Side-chain variants of an antibody Fv against a DUF3515 domain protein

The binder covered a mixed surface on a DUF3515 domain-containing protein from Ornithinimicrobiaceae. The site comprised strands bearing hydrophobic and acidic side chains, a helical stretch rich in proline, and neighbouring loops, including the C-terminal tail.

Target sequence: MRPRTGLLAAALGLVSLTACGEGAVRAVPFDASDSAVCLEVAARWPGTIGPYEARVTAVQSEGVAAWGEPPIVARCGKAPPGPTTDPCIDVGGVDWVATVLDDGGTMFTTYGRDPAIEVLVPESYDSHPLLLPPLDDAARVVPQTLGECSSPQG

Starting Fv: VH: EVQLVQSGAEVKKPGESLKISCKGSGYNFTSYLLGWVRQMPGKGLEWMGDIWPLTSGTTYSEKFKVQVTISADKSISTAYLQWSSLKASDTAMYYCARWFLGGNPKKEYSSDYWGQGTLVTVSS VL: DIVMTQTPLSLSVTPGQPASISCRSSQSLLNRYDKEFLHWYLQKPGQSPQLLIYKISDRASGVPDRFSGSGSGTDFTLKISRVEAEDVGVYYCSQGSDGILTFGQGTKVEIK

The predicted pose of the binder on its target:
């Protein structure tokens, strides 16, 4: 069997480009996004976050998902955050560390779970923790063994 | 230890503006949702909306989304409920609350807490 | 928005007798997290509301065991096994599973 070399690779590249053309989400997976645990997380990505529908991503990694326009992006496989003074909030029994980004968006990262899930919410959404509960089933795939959000800052 | 202290009672006329406040203490103000609840005289509780002071992100009840503005000043741990033009139908008790969002209720910071209420009276 | 309908709206109870309050939602409150965000509040006369029961059946800190909650889907119940004088006030069910909070109309509980 003598397949034409390069044509299969070119076809896969073209399919990826055409499938993710205008409005495609440019999220780069973590190295661990295709790990066994992140595949199990990915089986539980919600179909929607609030009123926002799932979108096609520019990469072929199940550990990456997106919703809405502009896209809310979730990525499984992040290194768990260490101890931090960043705000940490318990939403539906899942602890999230929140970081306000320079562009006004908000990054949420699960706390105490390895690997972590990162959720990037653009500024236009008026970032609010009640966007997070649709991700609870996915987040709970990874047990919380590394600690919980600490007491409120005194 | 967690406390929400609201501004005092208000007596206003229709058409006037108003901004009432809710000051949080005993917890990290920016890390928790703070909501507003209306209770008209002799009536039940109505959720108006809430704010996450870290981001100023808000969610409004459809009933209230064009009638009031919810805001926060995180530098002084204070949230606000604001009207640009009061109506007599705005006469009510207004509560602020820090919501319980699920999780382990034995964590102090996961419980809900309510302010003492601010009575707003709007009459000509 | 999800509408929460309470029955009865008023309840007069002989001390020591049981009381039962029903709350029905216009949509199922079960979500894919297998959790329900139904809570019960008590507002005693002249006071702010206080959390009584959360997640359908869990008692908040300091709530006596004579209070219990149950239900699933669209139908939820708060029971008081033996009503005491301190239990007078207005009871509200609430839900917030979609990030939009709604309260029932309230049930006023009085002692006969």
């Amino acid at each position: 069997m003598r397949p034409r070399t390069g044509l299969l690779a070119a076809a896969l590249g073209l399919v990826s480009l055409t499938a993710c053309g205008e409005g495609a989400v440019r999220a780069v997976p973590f190295d661990a996004s295709d790990s066994a645990v992140c595949l199990e997380v990915a089986a539980r990505w919600p179909g929607t976050i609030g009123p926002y529908e799932a979108r096609v991503t520019a990469v072929q990694s199940e550990g990456v998902a997106a919703w809405g326009e502009p896209p809310i992006v979730a990525r499984c496989g992040k290194a768990p955050p260490g101890p931090t003074t960043d705000p940490c909030i318990d939403v539906g029994g899942v602890d999230w560390v929140a970081t306000v980004l320079d562009d006004g968006g908000t990054m949420f990262t699960t706390y105490g779970r390895d690997p972590a899930i990162e959720v990037l919410v653009p500024e236009s959404y008026d970032s609010h923790p009640l966007l997070l509960p649709p991700l609870d089933d996915a987040a709970r795939v990874v047990p919380q063994t590394l600690g919980e959000c600490s007491s409120p800052q005194g | 230890e967690v406390q929400l202290v609201q501004s005092g009672a208000e007596v206003k006329k229709p058409g006037e503006s108003l901004k009432i406040s809710c000051k949080g203490s005993g917890y990290n103000f920016t890390s928790y949702l703070l909501g507003w609840v209306r209770q008209m005289p002799g009536k039940g509780l109505e959720w108006m909306g809430d704010i996450w002071p870290l981001t100023s992100g808000t969610t409004y009840s459809e009933k209230f989304k064009v009638q009031v503005t919810i805001s926060a000043d995180k530098s002084i741990s204070t949230a606000y409920l604001q009207w640009s033009s009061l109506k007599a139908s705005d006469t009510a008790m207004y509560y602020c609350a820090r919501w319980f969002l699920g999780g382990n209720p034995k964590k102090e910071y996961s419980s809900d807490y309510w302010g003492q209420g601010t009575l707003v009276t709007v009459s000509s | 928005d999800i509408v929460m309908t309470q029955t009865p709206l008023s309840l007069s109870v002989t001390p020591g007798q049981p009381a039962s309050i029903s709350c029905r939602s216009s949509q199922s409150l079960l979500n894919r997290y297998d959790k329900e965000f139904l809570h019960w509040y008590l507002q005693k006369p002249g006071q702010s509301p206080q959390l009584l029961i959360y997640k359908i059946s869990d008692r908040a800190s300091g709530v006596p065991d004579r209070f219990s909650g149950s239900g699933s889907g669209t139908d939820f119940t708060l029971k008081i096994s033996r009503v005491e004088a301190e239990d007078v006030g207005v009871y509200y069910c609430s839900q917030g599973s979609d990030g939009i909070l709604t309260f029932g109309q309230g049930t006023k509980v009085e002692i006969k």

Residues were numbered sequentially along VH, VL and the target, without an antibody numbering scheme. All structures were predicted, and every binding outcome was computed from their interfaces rather than measured. Each design was made from, and compared with, the best one so far, termed the template.

The first design carried VH G103H, at a CDR-H3 glycine that grazed target Asp90, Gly92 and Gly93. Once this change was in the sequence, predicted affinity was lower. The variant could not be placed reliably, but a loop lying so close to the target may have had no room for a histidine ring.

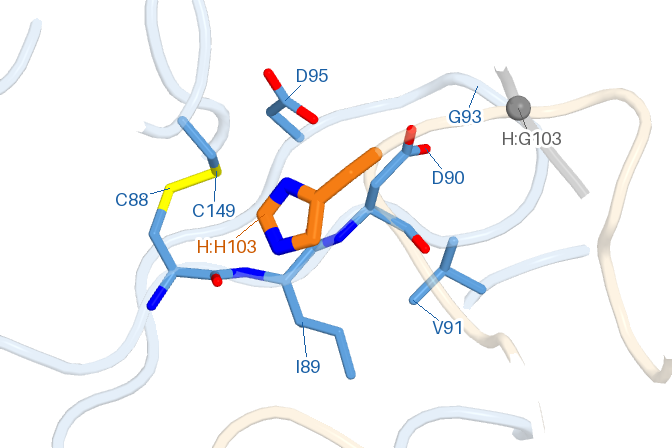
VH G103H overlaid on the template's pose near target Asp90, Val91 and Gly93, with the old side chain gray, the new one orange and target residues blue. Each close-up shows one of several predicted models, with close polar atoms joined by dashes; the text counts only contacts that most of the models share.

VH T55N altered a CDR-H2 threonine in marginal contact with target Val100, Thr106 and Ser127. With this change, the target was expected to be held more weakly. No dependable pose emerged, leaving the cause unclear.

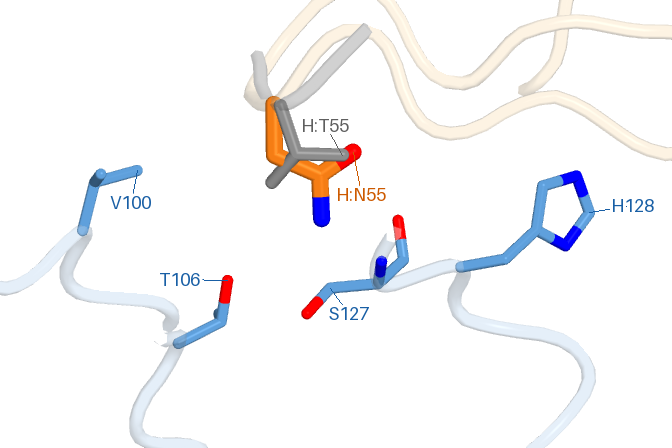
VH T55N overlaid on the template's pose beside target Val100, Thr106 and Ser127.

The next design combined VH K107R/VL E36F. VH Lys107 had formed salt bridges with target Asp90, Asp95 and Glu148, whereas VL Glu36 had no stable partner. When both changes were made, modelled binding went up, and this design became the template. The arginine kept those salt bridges, the phenylalanine rested against target Gly92, and VH Tyr109 gained packing against target Cys149. Either a broader cationic group or the removal of a carboxylate near an acidic surface could have helped.

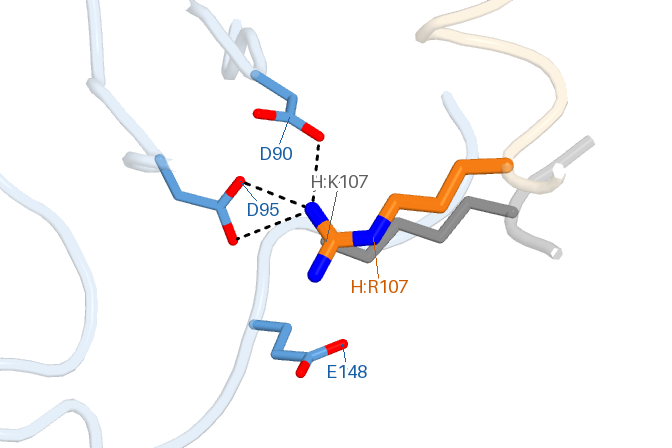
VH K107R with target Asp90, Asp95 and Glu148.

VH S31W enlarged a CDR-H1 serine that only brushed target Pro87, Cys88 and Ile89. Computed affinity afterwards stood above that of the template, and the change was carried forward. The tryptophan lay against the same residues and reached target Pro152, probably burying nonpolar surface that serine was too small to cover.

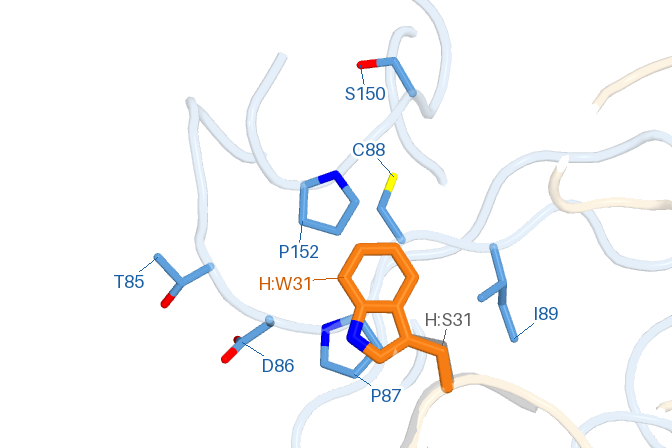
VH S31W with target Pro87, Cys88, Ile89 and Pro152.

VH L54F/S110R replaced a leucine lying against target Pro87 and Val100 and a serine hydrogen-bonded to target Asp90. Once the pair was introduced, predicted affinity was lower. The phenylalanine additionally reached target Ala98 and Thr99, but the arginine found no lasting partner. VH Trp31 also lost target Ile89, and VL Phe37 lost target Leu130. The missing hydrogen bond or the disturbed packing may have outweighed the added contact.

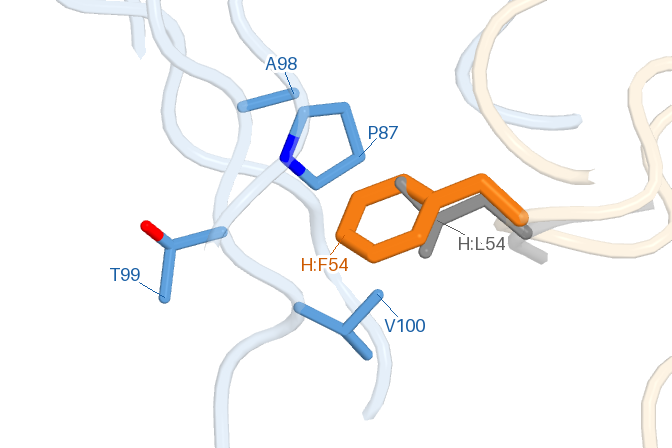
VH L54F with target Pro87, Ala98, Thr99 and Val100.

In VH T55R/VL F37V, the outgoing threonine had touched target Ser127 and hydrogen-bonded to the Asp126 backbone, while the phenylalanine had covered target Leu130 and Pro133. With these changes, the target was predicted to be held far more weakly. The arginine instead met target Val100 and bonded to Thr106 and the Gly104 backbone. The valine made no persistent contact, and VL Phe36 lost target Gly92. Uncovering the helix was a plausible cost, although the two changes were not separated.

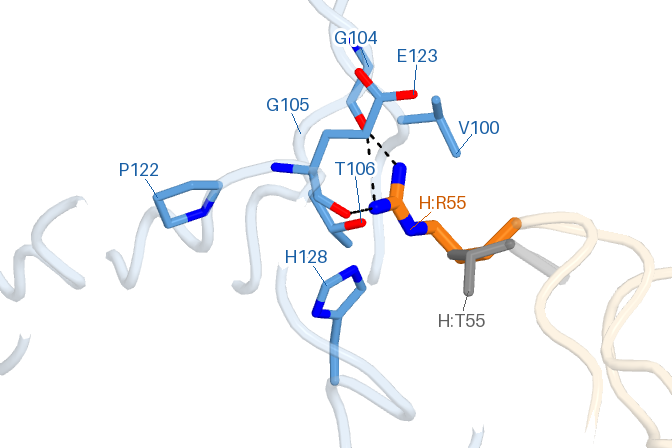
VH T55R with target Val100, Gly104 and Thr106.

VH L33Y/D50S exchanged a leucine seated against target His128, Pro129 and Leu130 and an aspartate hydrogen-bonded to that histidine. When these changes were made, modelled binding went down sharply. The tyrosine still met target Pro129 and Leu130, but neither new residue engaged His128. VH Trp52 gained contact with the histidine while losing target Ser127. Poorer fit around the histidine, from either change, was a possible explanation.

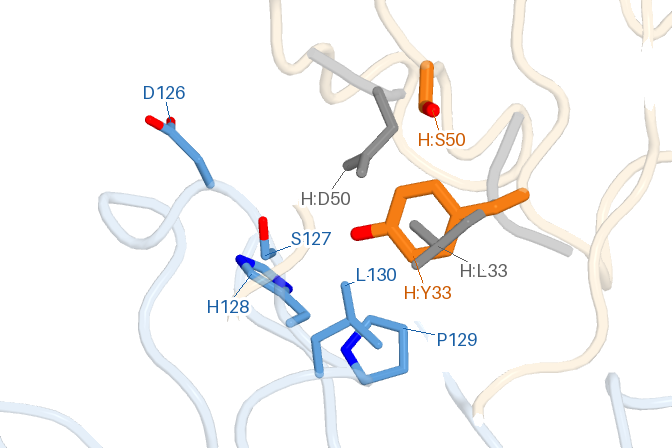
VH L33Y/D50S with target His128, Pro129 and Leu130.

VH Y109F/VL F37D altered two aromatic residues. The tyrosine had lain against target Cys149 and Ser150, hydrogen-bonding to the cysteine's backbone, and the phenylalanine had covered target Leu130 and Pro133. Computed affinity afterwards stood far below that of the template. No trustworthy pose was obtained. A carboxylate would be expected to suit the nonpolar helix face poorly, though loss of the tyrosine hydroxyl could also have contributed.

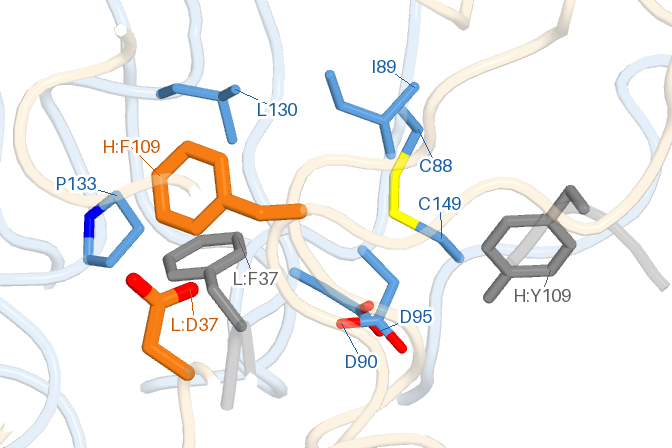
VH Y109F/VL F37D overlaid on the template's pose with target Leu130, Pro133 and Cys149.

VH W31S/VL D98G removed the tryptophan spanning target Pro87, Cys88, Ile89 and Pro152, together with a CDR-L3 aspartate resting on target Gly50. Once both changes were in the sequence, predicted affinity was much lower. The serine only skimmed the target, and the glycine made no stable contact. The loss agreed with the earlier benefit of tryptophan, and its size suggested that the aspartate might also have mattered.

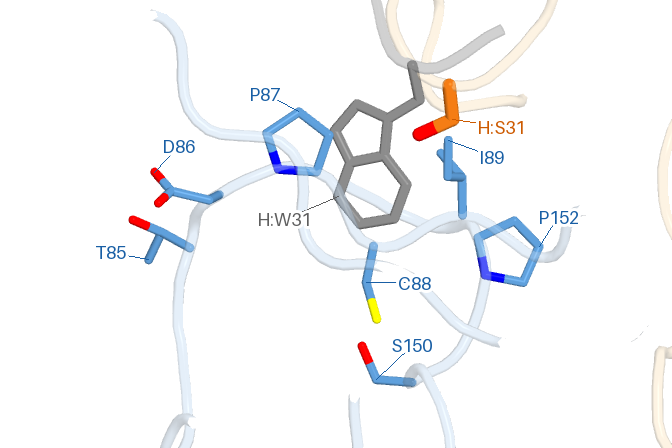
VH W31S with target Pro87, Cys88, Ile89 and Pro152.

VH W52Y/G57L lay within CDR-H2, where the tryptophan had contacted target Ala98, Thr106, Phe108, Ser127 and Pro129 and the glycine had just reached target Asp126. With this pair, the target was expected to be held much more weakly. The complex could not be modelled with confidence. Tyrosine may have underfilled the broad hydrophobic patch, or leucine may have strained a loop that needed glycine.

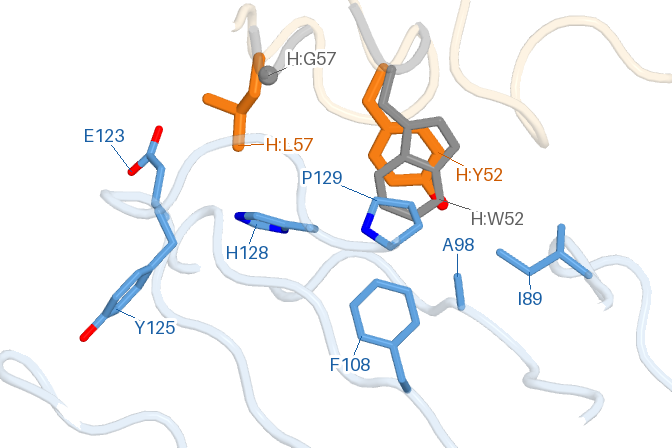
VH W52Y/G57L with target Ala98, Phe108, His128 and Pro129.

VH R107K restored lysine in place of an arginine that, in the template, formed salt bridges with target Asp90 and Asp95 and a hydrogen bond to the Cys149 backbone. When this change was made alone, modelled binding went down. The lysine paired only with target Glu148, and VH Trp31 traded target Ile89 for Asp86. This isolated a contribution from arginine, whose guanidinium group probably bridged several acceptors more readily than a single amine could.

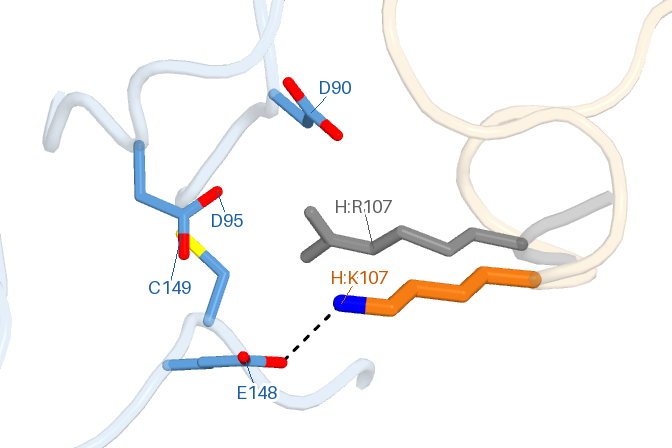
VH R107K with target Asp90, Asp95, Glu148 and Cys149.

VH T59N/Y109N replaced a threonine at the fringe of target His128 and the tyrosine engaging target Cys149 and Ser150. Computed affinity afterwards stood about level with that of the template, which was retained. VH Asn59 and Trp52 gained packing against the histidine, and VH Thr55 bonded to the backbone of target Ser127. VH Asn109 merely grazed target Cys88, and VL Phe36 lost target Gly92. Either the tyrosine contributed little or the gains offset its loss.

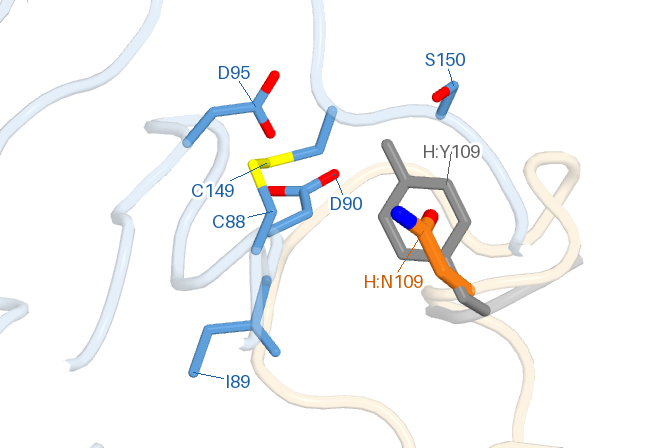
VH Y109N with target Cys88, Cys149 and Ser150.

VH L33R changed the leucine lying against target His128, Pro129 and Leu130. Once arginine was in the sequence, predicted affinity was far lower. No reliable pose was found, but a long, charged side chain was probably difficult to bury against this largely nonpolar patch.

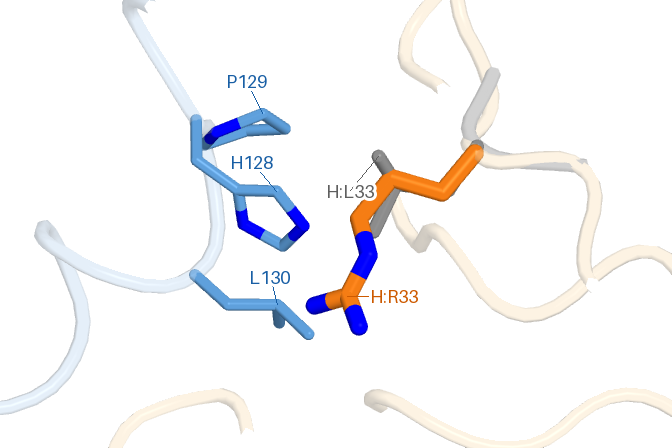
VH L33R overlaid on the template's pose with target His128, Pro129 and Leu130.

VL G96R changed a CDR-L3 glycine that had no regular contact with the target. With this change, the target was predicted to be held far more tightly, and the design became the template. The arginine lay against target Leu130. VH Trp52 gained packing and VH Thr59 a hydrogen bond with target His128, and VH Thr55 bonded to the backbone of target Ser127. Meanwhile, VH Leu33 lost target Pro129 and VH Leu101 lost target Val91. As the arginine formed no salt bridge, the benefit may have come from filling space beside the helix and resettling CDR-H2.

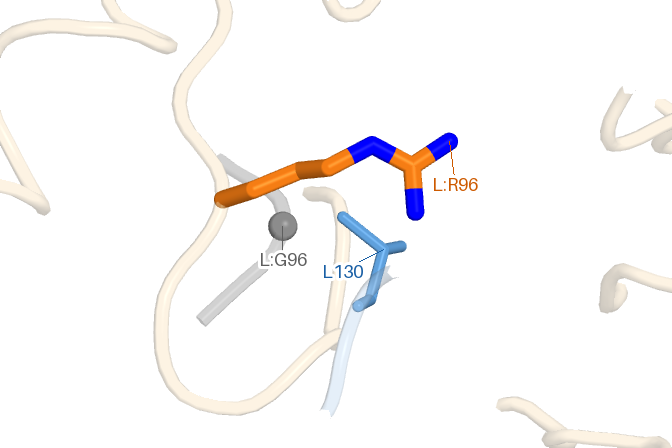
VL G96R with target Leu130.

The best design overall thus carried VH S31W/K107R and VL E36F/G96R. Its interface was modelled with confidence, and its predicted binding was far stronger than that of the starting Fv.

Final Fv: VH: EVQLVQSGAEVKKPGESLKISCKGSGYNFTWYLLGWVRQMPGKGLEWMGDIWPLTSGTTYSEKFKVQVTISADKSISTAYLQWSSLKASDTAMYYCARWFLGGNPKREYSSDYWGQGTLVTVSS VL: DIVMTQTPLSLSVTPGQPASISCRSSQSLLNRYDKFFLHWYLQKPGQSPQLLIYKISDRASGVPDRFSGSGSGTDFTLKISRVEAEDVGVYYCSQRSDGILTFGQGTKVEIK

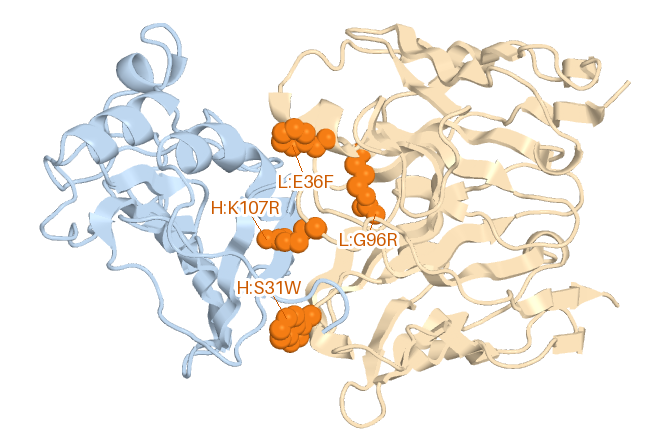
The final complex, with the target pale blue, the binder pale orange and the side chains of VH S31W/K107R and VL E36F/G96R as orange spheres.

Taken together, the predictions favored broad coverage of the target's nonpolar patches and a positive charge at its acidic cluster. The clearest preferences were for tryptophan at VH 31 over target Pro87 to Ile89, arginine at VH 107 among target Asp90, Asp95 and Glu148, and the long arginine side chain at VL 96 against target Leu130. Leucine suited VH 33, where both designs with larger, more polar residues fared badly. Paired changes gave less direct support to aromatic residues at VH 52, VL 36 and VL 37, and to keeping VH Asp50 and VL Asp98, while VH Tyr109 was replaceable in one combination. The predictions argued against histidine in place of VH Gly103, asparagine in place of VH Thr55, positive charge at VH 33, and designs that left a small or acidic residue at VL 37 facing the helix.